Side-chain edits at an antibody interface with a DUF448 domain-containing protein

The starting design was an antibody Fv that sat against the strands and a helix of its target, a DUF448 domain-containing protein from Bacteria candidate phyla, mainly through its VL loops. All structures and binding outcomes here were predicted, and none came from measurement.

Target: MIKKILKPFQEVLLQRKLCVGCTSQLDKADRIGILTKNSDLVECKCKRRYVFDRKLNQYRRASLQEDRQYIKNLKK

Starting design: VH: EVQLVESGGGLVKPGGSLRLSCAASGFTIGDYYMSWVRQTPEKRLEWVATISSRGGEKYFPDSVQGRFTISRDNAKNSLYLQMNSLRAEDTAVYYCARGKQPRSSAGMASWGQGTTVTVSS VL: DIVMTQTPLSLSVTPGQPASISCKSSQSLVPDTVINYLNWYLQKPGQSPQLLIYLASIRASGVPDRFSGSGSGTDFTLKISRVEAEDVGVYYCLQTFTTKYTFGGGTKVEIK

Computed backbone of the complex, before any changes:
Amino acid sequence: MIKKILKPFQEVLLQRKLCVGCTSQLDKADRIGILTKNSDLVECKCKRRYVFDRKLNQYRRASLQEDRQYIKNLKK
Amino acid sequence: EVQLVESGGGLVKPGGSLRLSCAASGFTIGDYYMSWVRQTPEKRLEWVATISSRGGEKYFPDSVQGRFTISRDNAKNSLYLQMNSLRAEDTAVYYCARGKQPRSSAGMASWGQGTTVTVSS
Amino acid sequence: DIVMTQTPLSLSVTPGQPASISCKSSQSLVPDTVINYLNWYLQKPGQSPQLLIYLASIRASGVPDRFSGSGSGTDFTLKISRVEAEDVGVYYCLQTFTTKYTFGGGTKVEIK
Repeated sequence: MIKKILKPFQEVLLQRKLCVGCTSQLDKADRIGILTKNSDLVECKCKRRYVFDRKLNQYRRASLQEDRQYIKNLKK
Repeated sequence: EVQLVESGGGLVKPGGSLRLSCAASGFTIGDYYMSWVRQTPEKRLEWVATISSRGGEKYFPDSVQGRFTISRDNAKNSLYLQMNSLRAEDTAVYYCARGKQPRSSAGMASWGQGTTVTVSS
Repeated sequence: DIVMTQTPLSLSVTPGQPASISCKSSQSLVPDTVINYLNWYLQKPGQSPQLLIYLASIRASGVPDRFSGSGSGTDFTLKISRVEAEDVGVYYCLQTFTTKYTFGGGTKVEIK
């Protein structure tokens, strides 16, 4: 229930390139890896992770599946 | 080969200052989170400073905030810890450490040999 | 600040037997993700600390597979499946979830 109510607010923060938890600027966050040719995995200082799409110049939350894939890649 | 060599430790009186240096080789220091960690005579490990890879953000525990400053000099590939207003409880072996991967805060992976700081009357 | 509590304080192990070390944090180290910001270190006698495990479960390069890390949230475990003489020393956990890193108090492992 809380998650459904916060979704539109989180989308506004992401459009402004702000972390949905701590409101830090995502452009200043760590680029911890490359996900695709056109996207980066980004980590806020509060440890929430995002995907930056370089073509769209936009952020979205990294999915749990993407987090698991990141961990799996580090184990290789 | 990654190497970190600390220097600048010594005996200092309470209230004094020391500047520790860490010479890095085998990697570019500015690409990594770099940290100082101290080990007390009781063998307790205490983190004392980190400088991030991007933006140069600096973080300190409350116990040293306002007294210690961390910096790096990319031209010399070196990390520094300026310690002011030293107290007896700052007595420790001070280690320089590098993060596991570039631009990542996931762990301190490479450590130097340490340099000893003794704060005593 | 996040307090990290390690148990036991010391451990005496027969060579070839398993060992297990616990680390508990005063706060969850898993915010909205499956990634746990917990590292394990070994300091062998006369040496600097060395990284064994990072992100709770990933072995650092060159670390033997007899070392494994597990746990989530506030409870973490380091296991050594068969303790060898070279494994003696003090083990420390470290949280890197917050920007103010904190270590556990250490666990001394000895061979008996």

Numbering is sequential along each chain. Binder residues carry VH or VL, and all others belong to the target. In CDR-L1, VL T33 and VL Y37 hydrogen-bonded to R49, and the tyrosine also to E43. VL V34, VL I35 and VL I58 lay along the helix spanning D67 to K75. The backbones of VL T96 and VL F97 bonded to K47, and VH Y33 bonded to D30. Each round was compared with the parent sequence, the best design up to that point.

Round 1 made the edit VH R54K in CDR-H2, and predicted binding was essentially unchanged. The arginine had sat near the similarly charged R31, while the lysine made no lasting contact. Relieving that apparent repulsion brought no evident benefit, and the parent stayed.

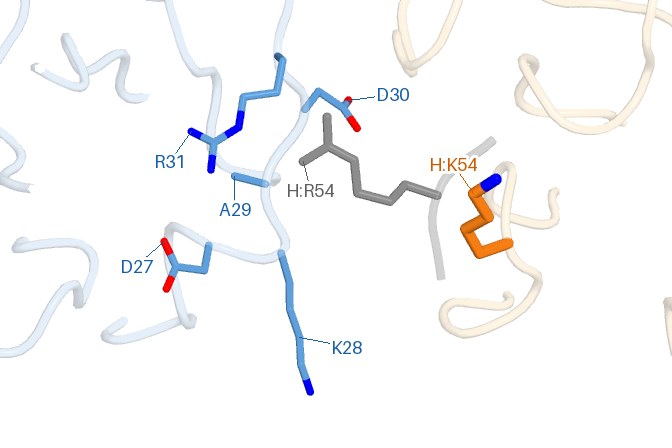
VH R54K near target D30 and R31, with the old side chain gray, the new one orange and target residues blue. Only one of the repeated predictions is pictured each time, with dashes for its possible hydrogen bonds; a bond that most other predictions lack is treated as absent in the text.

Round 2 combined VH S105V, VL I58M and VL T96F, and came out far behind in the prediction. VL I58 had rested against I71, L74 and K75, VL T96 had bonded to K47 through its backbone, and VH S105 had grazed E43 and K47. The variant could not be placed reliably, so the cause remained unresolved.

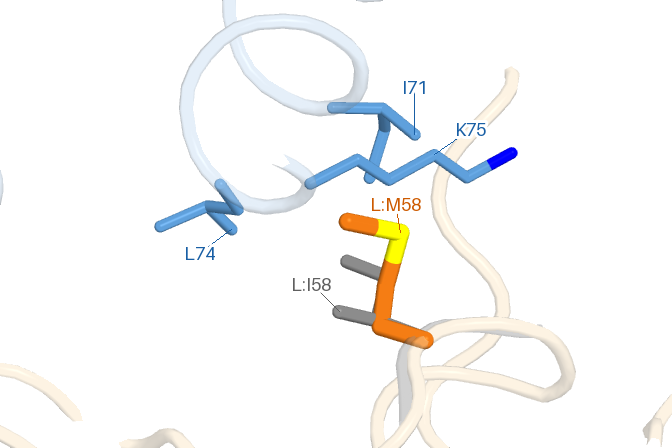
VL I58M near target I71, L74 and K75, with the variant laid onto the parent's pose.

In round 3, VH R103Y, VL D32T and VL Y37M were predicted to impair binding severely. No dependable pose emerged. VH R103 and VL D32 had made only marginal contacts, whereas VL Y37 had bonded to E43 and R49. Losing its ring and hydroxyl was a plausible cause, though not one isolated here.

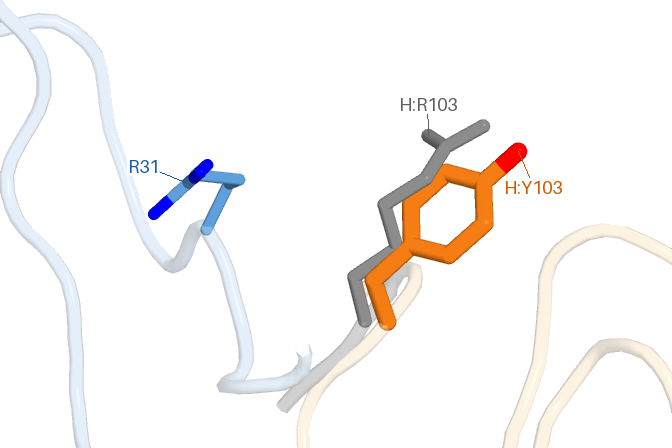
VH R103Y near target R31, with the variant laid onto the parent's pose.

With VH R54A, VH S105E and VL I58Y in round 4, predicted affinity decreased sharply and the binding geometry became uncertain. The glutamate may have put negative charge near E43, and the tyrosine may have been too bulky for the isoleucine's place on the helix. Neither effect could be separated from the loss of VH R54.

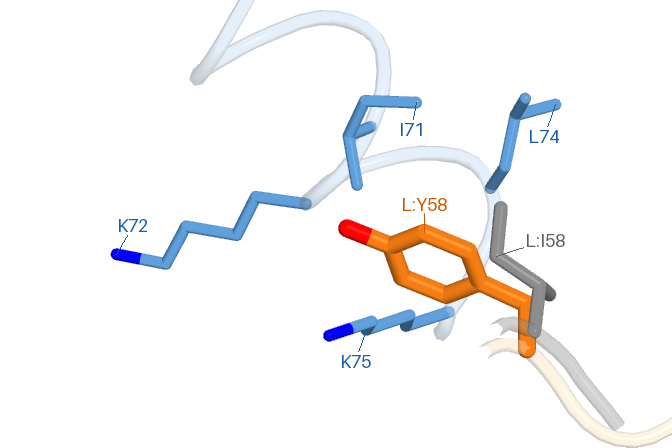
VL I58Y near target I71, K72, L74 and K75, with the variant laid onto the parent's pose.

Round 5 tested VL V34G alone, and predicted binding was weaker. The valine had lain against D67 and R68, and the variant had no reliable pose. Glycine removes that packing surface and makes a backbone more flexible, either of which could have unsettled CDR-L1.

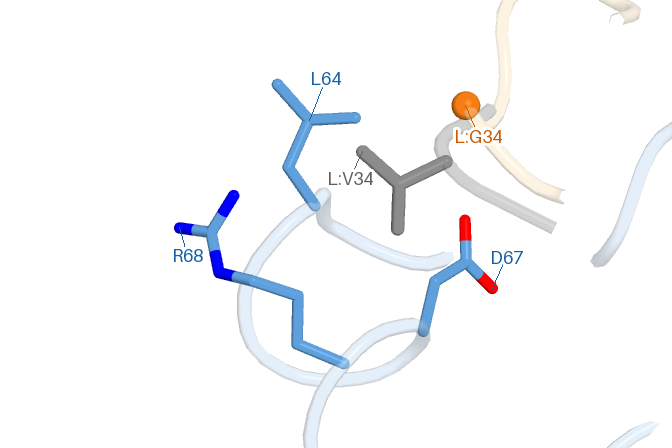
VL V34G beside target L64, D67 and R68.

Round 6 introduced VH Q101F, VL I35E and VL S57Y, which together were expected to hurt binding greatly. The model found no convincing placement. VL I35 had nestled among R49, D67, Y70 and I71, where a carboxylate would probably suit neither the hydrophobic neighbors nor the aspartate. The other edits added large rings at the edge of the helix contact and may also have contributed.

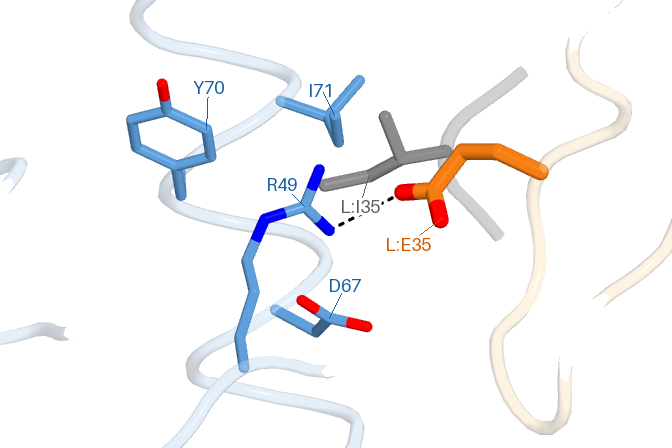
VL I35E among target R49, D67, Y70 and I71.

In round 7, VL P31W, VL Y37H and VL T99W came out about level in the prediction. VL W31 bonded to the C46 backbone and leaned on K47 and R48, and VH S105 gained bonds to D30. VL H37 still met K47 but lacked the tyrosine's bonds to E43 and R49. VL F97 lost its backbone bond to K47, and VL W99 made no persistent contact. Gains and losses may have cancelled, and the edits were not kept.

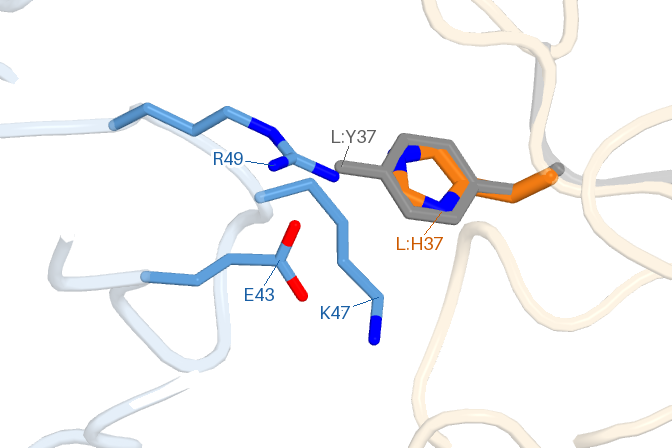
VL Y37H near target E43, K47 and R49.

Round 8 made the CDR-L2 edit VL L55W, and predicted affinity decreased. The leucine had only brushed I71 and L74, while the tryptophan pressed against these and Y70. However, VL I35 lost contact with D67, suggesting that the large ring gained its surface at the expense of the fit of CDR-L1.

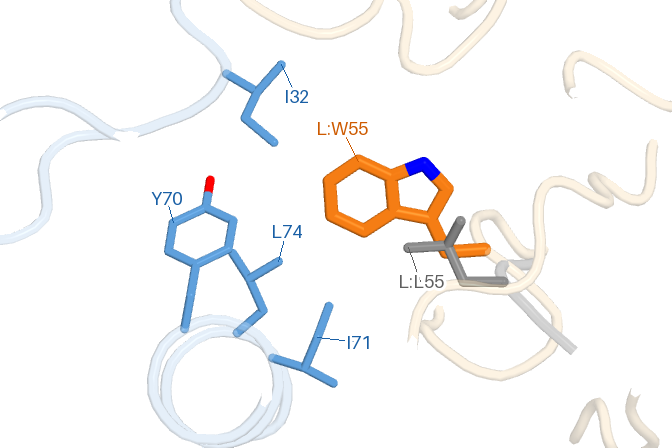
VL L55W near target I32, Y70, I71 and L74.

VL Y37L, the only edit of round 9, left predicted binding much weaker. The complex could no longer be modelled with confidence. Leucine offers neither a hydroxyl for E43 and R49 nor a flat ring to lay against K47. Since histidine had been tolerated in round 7, albeit with other edits, the ring may have mattered especially.

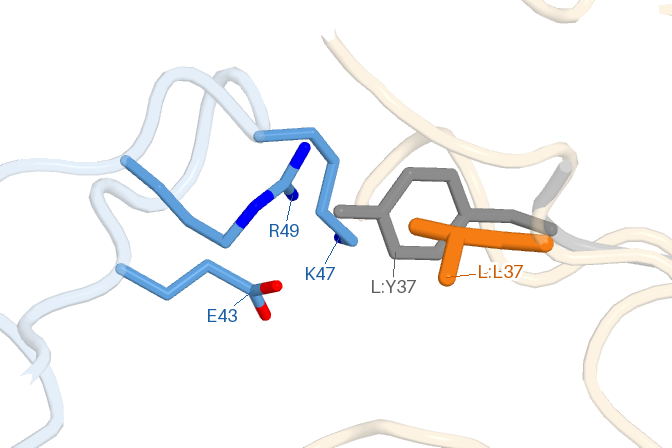
VL Y37L near target E43, K47 and R49, with the variant laid onto the parent's pose.

Round 10 combined VH K58T, VH G107A and VL P31A, with no appreciable change in predicted affinity. Neither VH position engaged the target before or after, and the alanine grazed K47 as the proline had. VL F97 lost its backbone bond to K47 at no evident cost. The parent was retained.

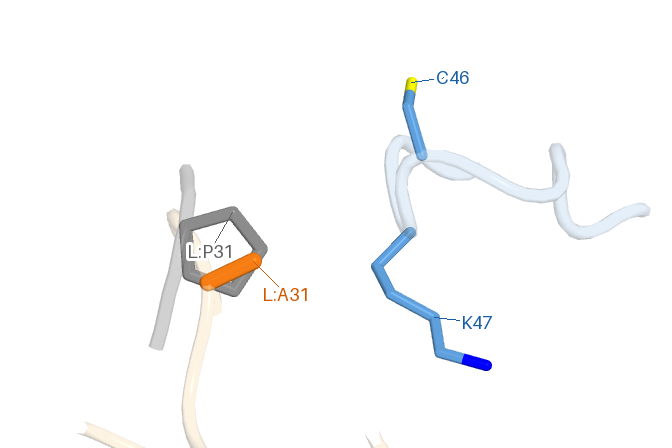
VL P31A beside target C46 and K47.

In round 11, VH R54K, VH Q101R and VH R103S were predicted to improve binding. In CDR-H3, the small VH S103 settled against D30, where the arginine had only skimmed D30, R31 and I32, and VH S105 gained a hydrogen bond to E43. VH R101 lightly touched I32 and Y70, and VH K54 again left the contact with R31. Since VH R54K alone had been neutral, a closer fit of CDR-H3 was the likelier explanation, though no edit could be credited individually. This variant became the parent sequence.

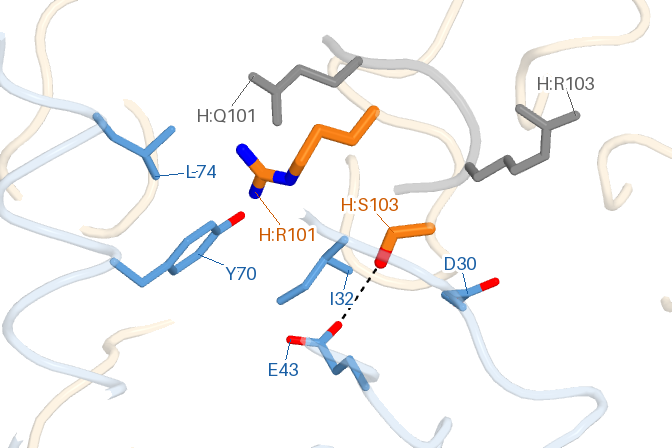
VH R103S and VH Q101R near target D30, I32, E43, Y70 and L74, with the old binder laid onto the new pose.

Round 12 tested VL P31N, and predicted binding was much stronger. The asparagine kept the proline's packing against K47 and added a hydrogen bond to that residue's backbone. VL T33 gained contact with L64 and a bond to D67, and VH S104 gained a bond to D30. A compact amide that could pair with the target backbone probably helped seat the loops, as merely replacing proline with alanine had shown no benefit in round 10. The edit was carried into the parent sequence.

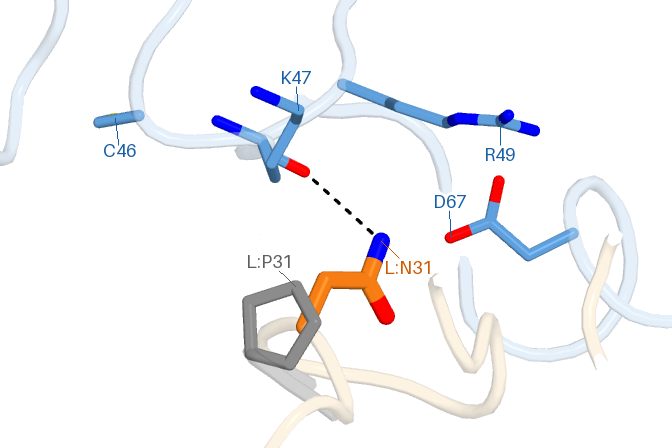
VL P31N near target C46, K47, R49 and D67.

Round 13 brought VH S105E, VL D32E and VL Y37F, and came out behind in the prediction. VH E105 replaced the serine's bond to E43 with an opposing negative charge, and the neighboring VH S103 and VH S104 lost their bonds to E43 and D30, respectively. VL F37 kept the ring's packing but could not bond to E43 or R49. These losses apparently outweighed new salt bridges from VL E32 to R48 and from VH K100 to D30.

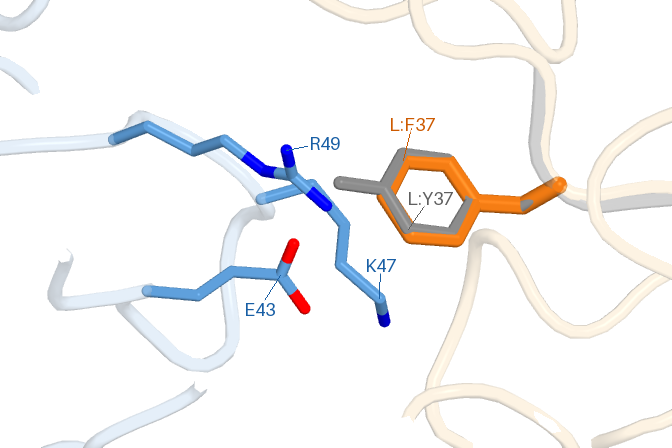
VL Y37F near target E43, K47 and R49.

In round 14, VH R101A, VL Y54F and VL F97W were predicted to impair binding greatly. VH R101 had made no stable contact in the parent, VL W97 preserved the interactions with K47, and the framework residue VL F54 gained packing against L74 and K75. VL T33 and VL V34 lost packing against D67 and L64, respectively, but the contacts did not account for so large a drop.

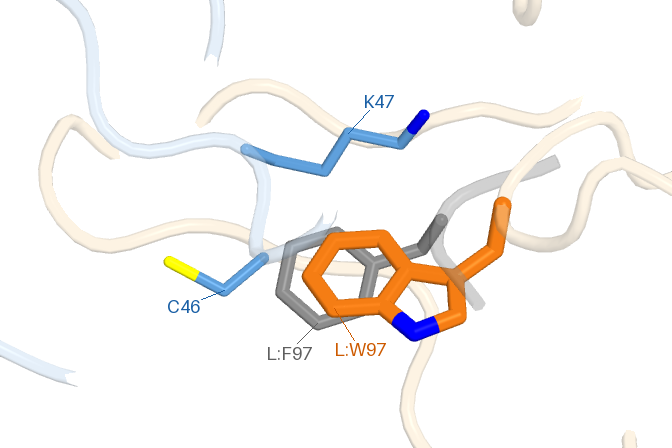
VL F97W beside target C46 and K47.

Round 15 combined VH Y33L, VH S104I and VL T33G, and predicted affinity decreased. VH L33 no longer engaged D30, and VH I104 kept only its backbone bond to it. VL G33 gave up the threonine's bond to D67 and most of its contact with L64. Each edit removed a hydroxyl that had faced an aspartate, and a new bond from VH S103 to D30 seemingly did not compensate.

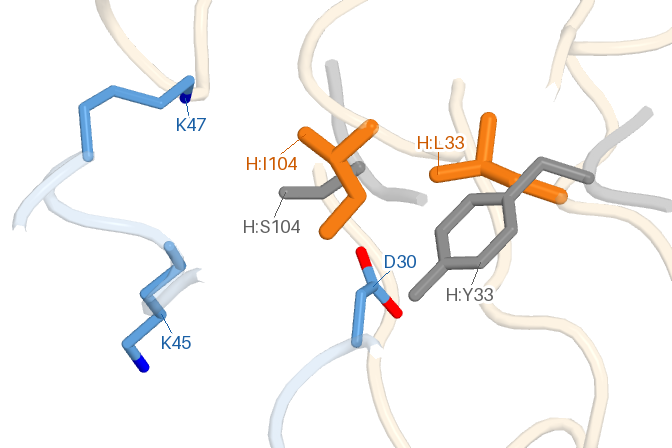
VH S104I and VH Y33L near target D30, K45 and K47.

The round 16 edits, VH S104A, VL Y54R and VL L55F, were expected to hurt binding. VH A104 lost the serine's hydrogen bonding to D30, and VL R54 merely grazed L74, as the tyrosine had. VL F55 extended the leucine's contact from I71 to Y70 and L74. As in round 8, a larger ring there accompanied a poorer prediction, although the lost serine could equally have been responsible.

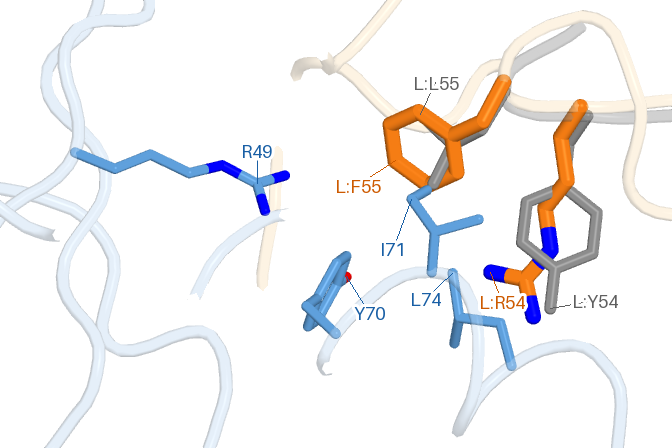
VL L55F and VL Y54R near target R49, Y70, I71 and L74.

The best design overall was that of round 12, carrying VH R54K, VH Q101R, VH R103S and VL P31N. It came out far ahead of the starting design in the prediction, with a confidently modelled interface.

Final design: VH: EVQLVESGGGLVKPGGSLRLSCAASGFTIGDYYMSWVRQTPEKRLEWVATISSKGGEKYFPDSVQGRFTISRDNAKNSLYLQMNSLRAEDTAVYYCARGKRPSSSAGMASWGQGTTVTVSS VL: DIVMTQTPLSLSVTPGQPASISCKSSQSLVNDTVINYLNWYLQKPGQSPQLLIYLASIRASGVPDRFSGSGSGTDFTLKISRVEAEDVGVYYCLQTFTTKYTFGGGTKVEIK

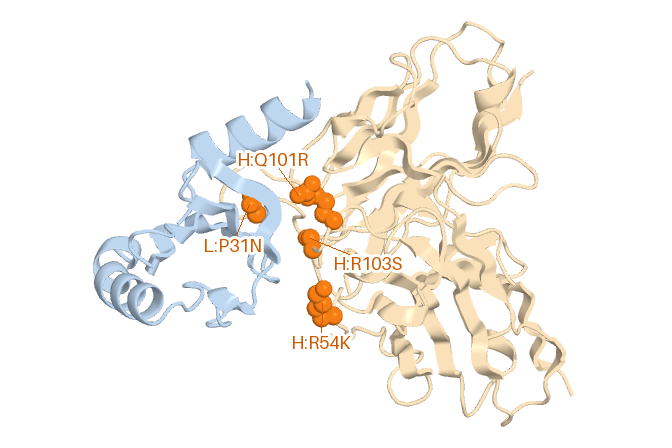
The whole final complex, with the target pale blue, the binder pale orange and side chains that differ from the start as orange spheres.

Against this target, the predictions favored hydrogen-bonding side chains facing the strands and modest aliphatic ones facing the helix. The clearest single-edit evidence supported asparagine at VL 31, bonding to the K47 backbone, tyrosine at VL 37, reaching E43, K47 and R49, and valine at VL 34 against the helix. Combined edits suggested keeping hydroxyls near the acidic D30, E43 and D67, supplied by VH Y33, the serines at VH 103 to 105 and VL T33. VL I35, VL L55 and VL I58 covered the hydrophobic patch around I71 and L74, while VL D32 paired with R61 and VL F97 held K47.

The predictions disfavored leucine at VL 37, glycine at VL 34 and tryptophan at VL 55. Less certainly, they also disfavored glutamate at VH 105 or VL 35, near the target's own acids. Extra bulk against the helix added contacts without improving predicted binding.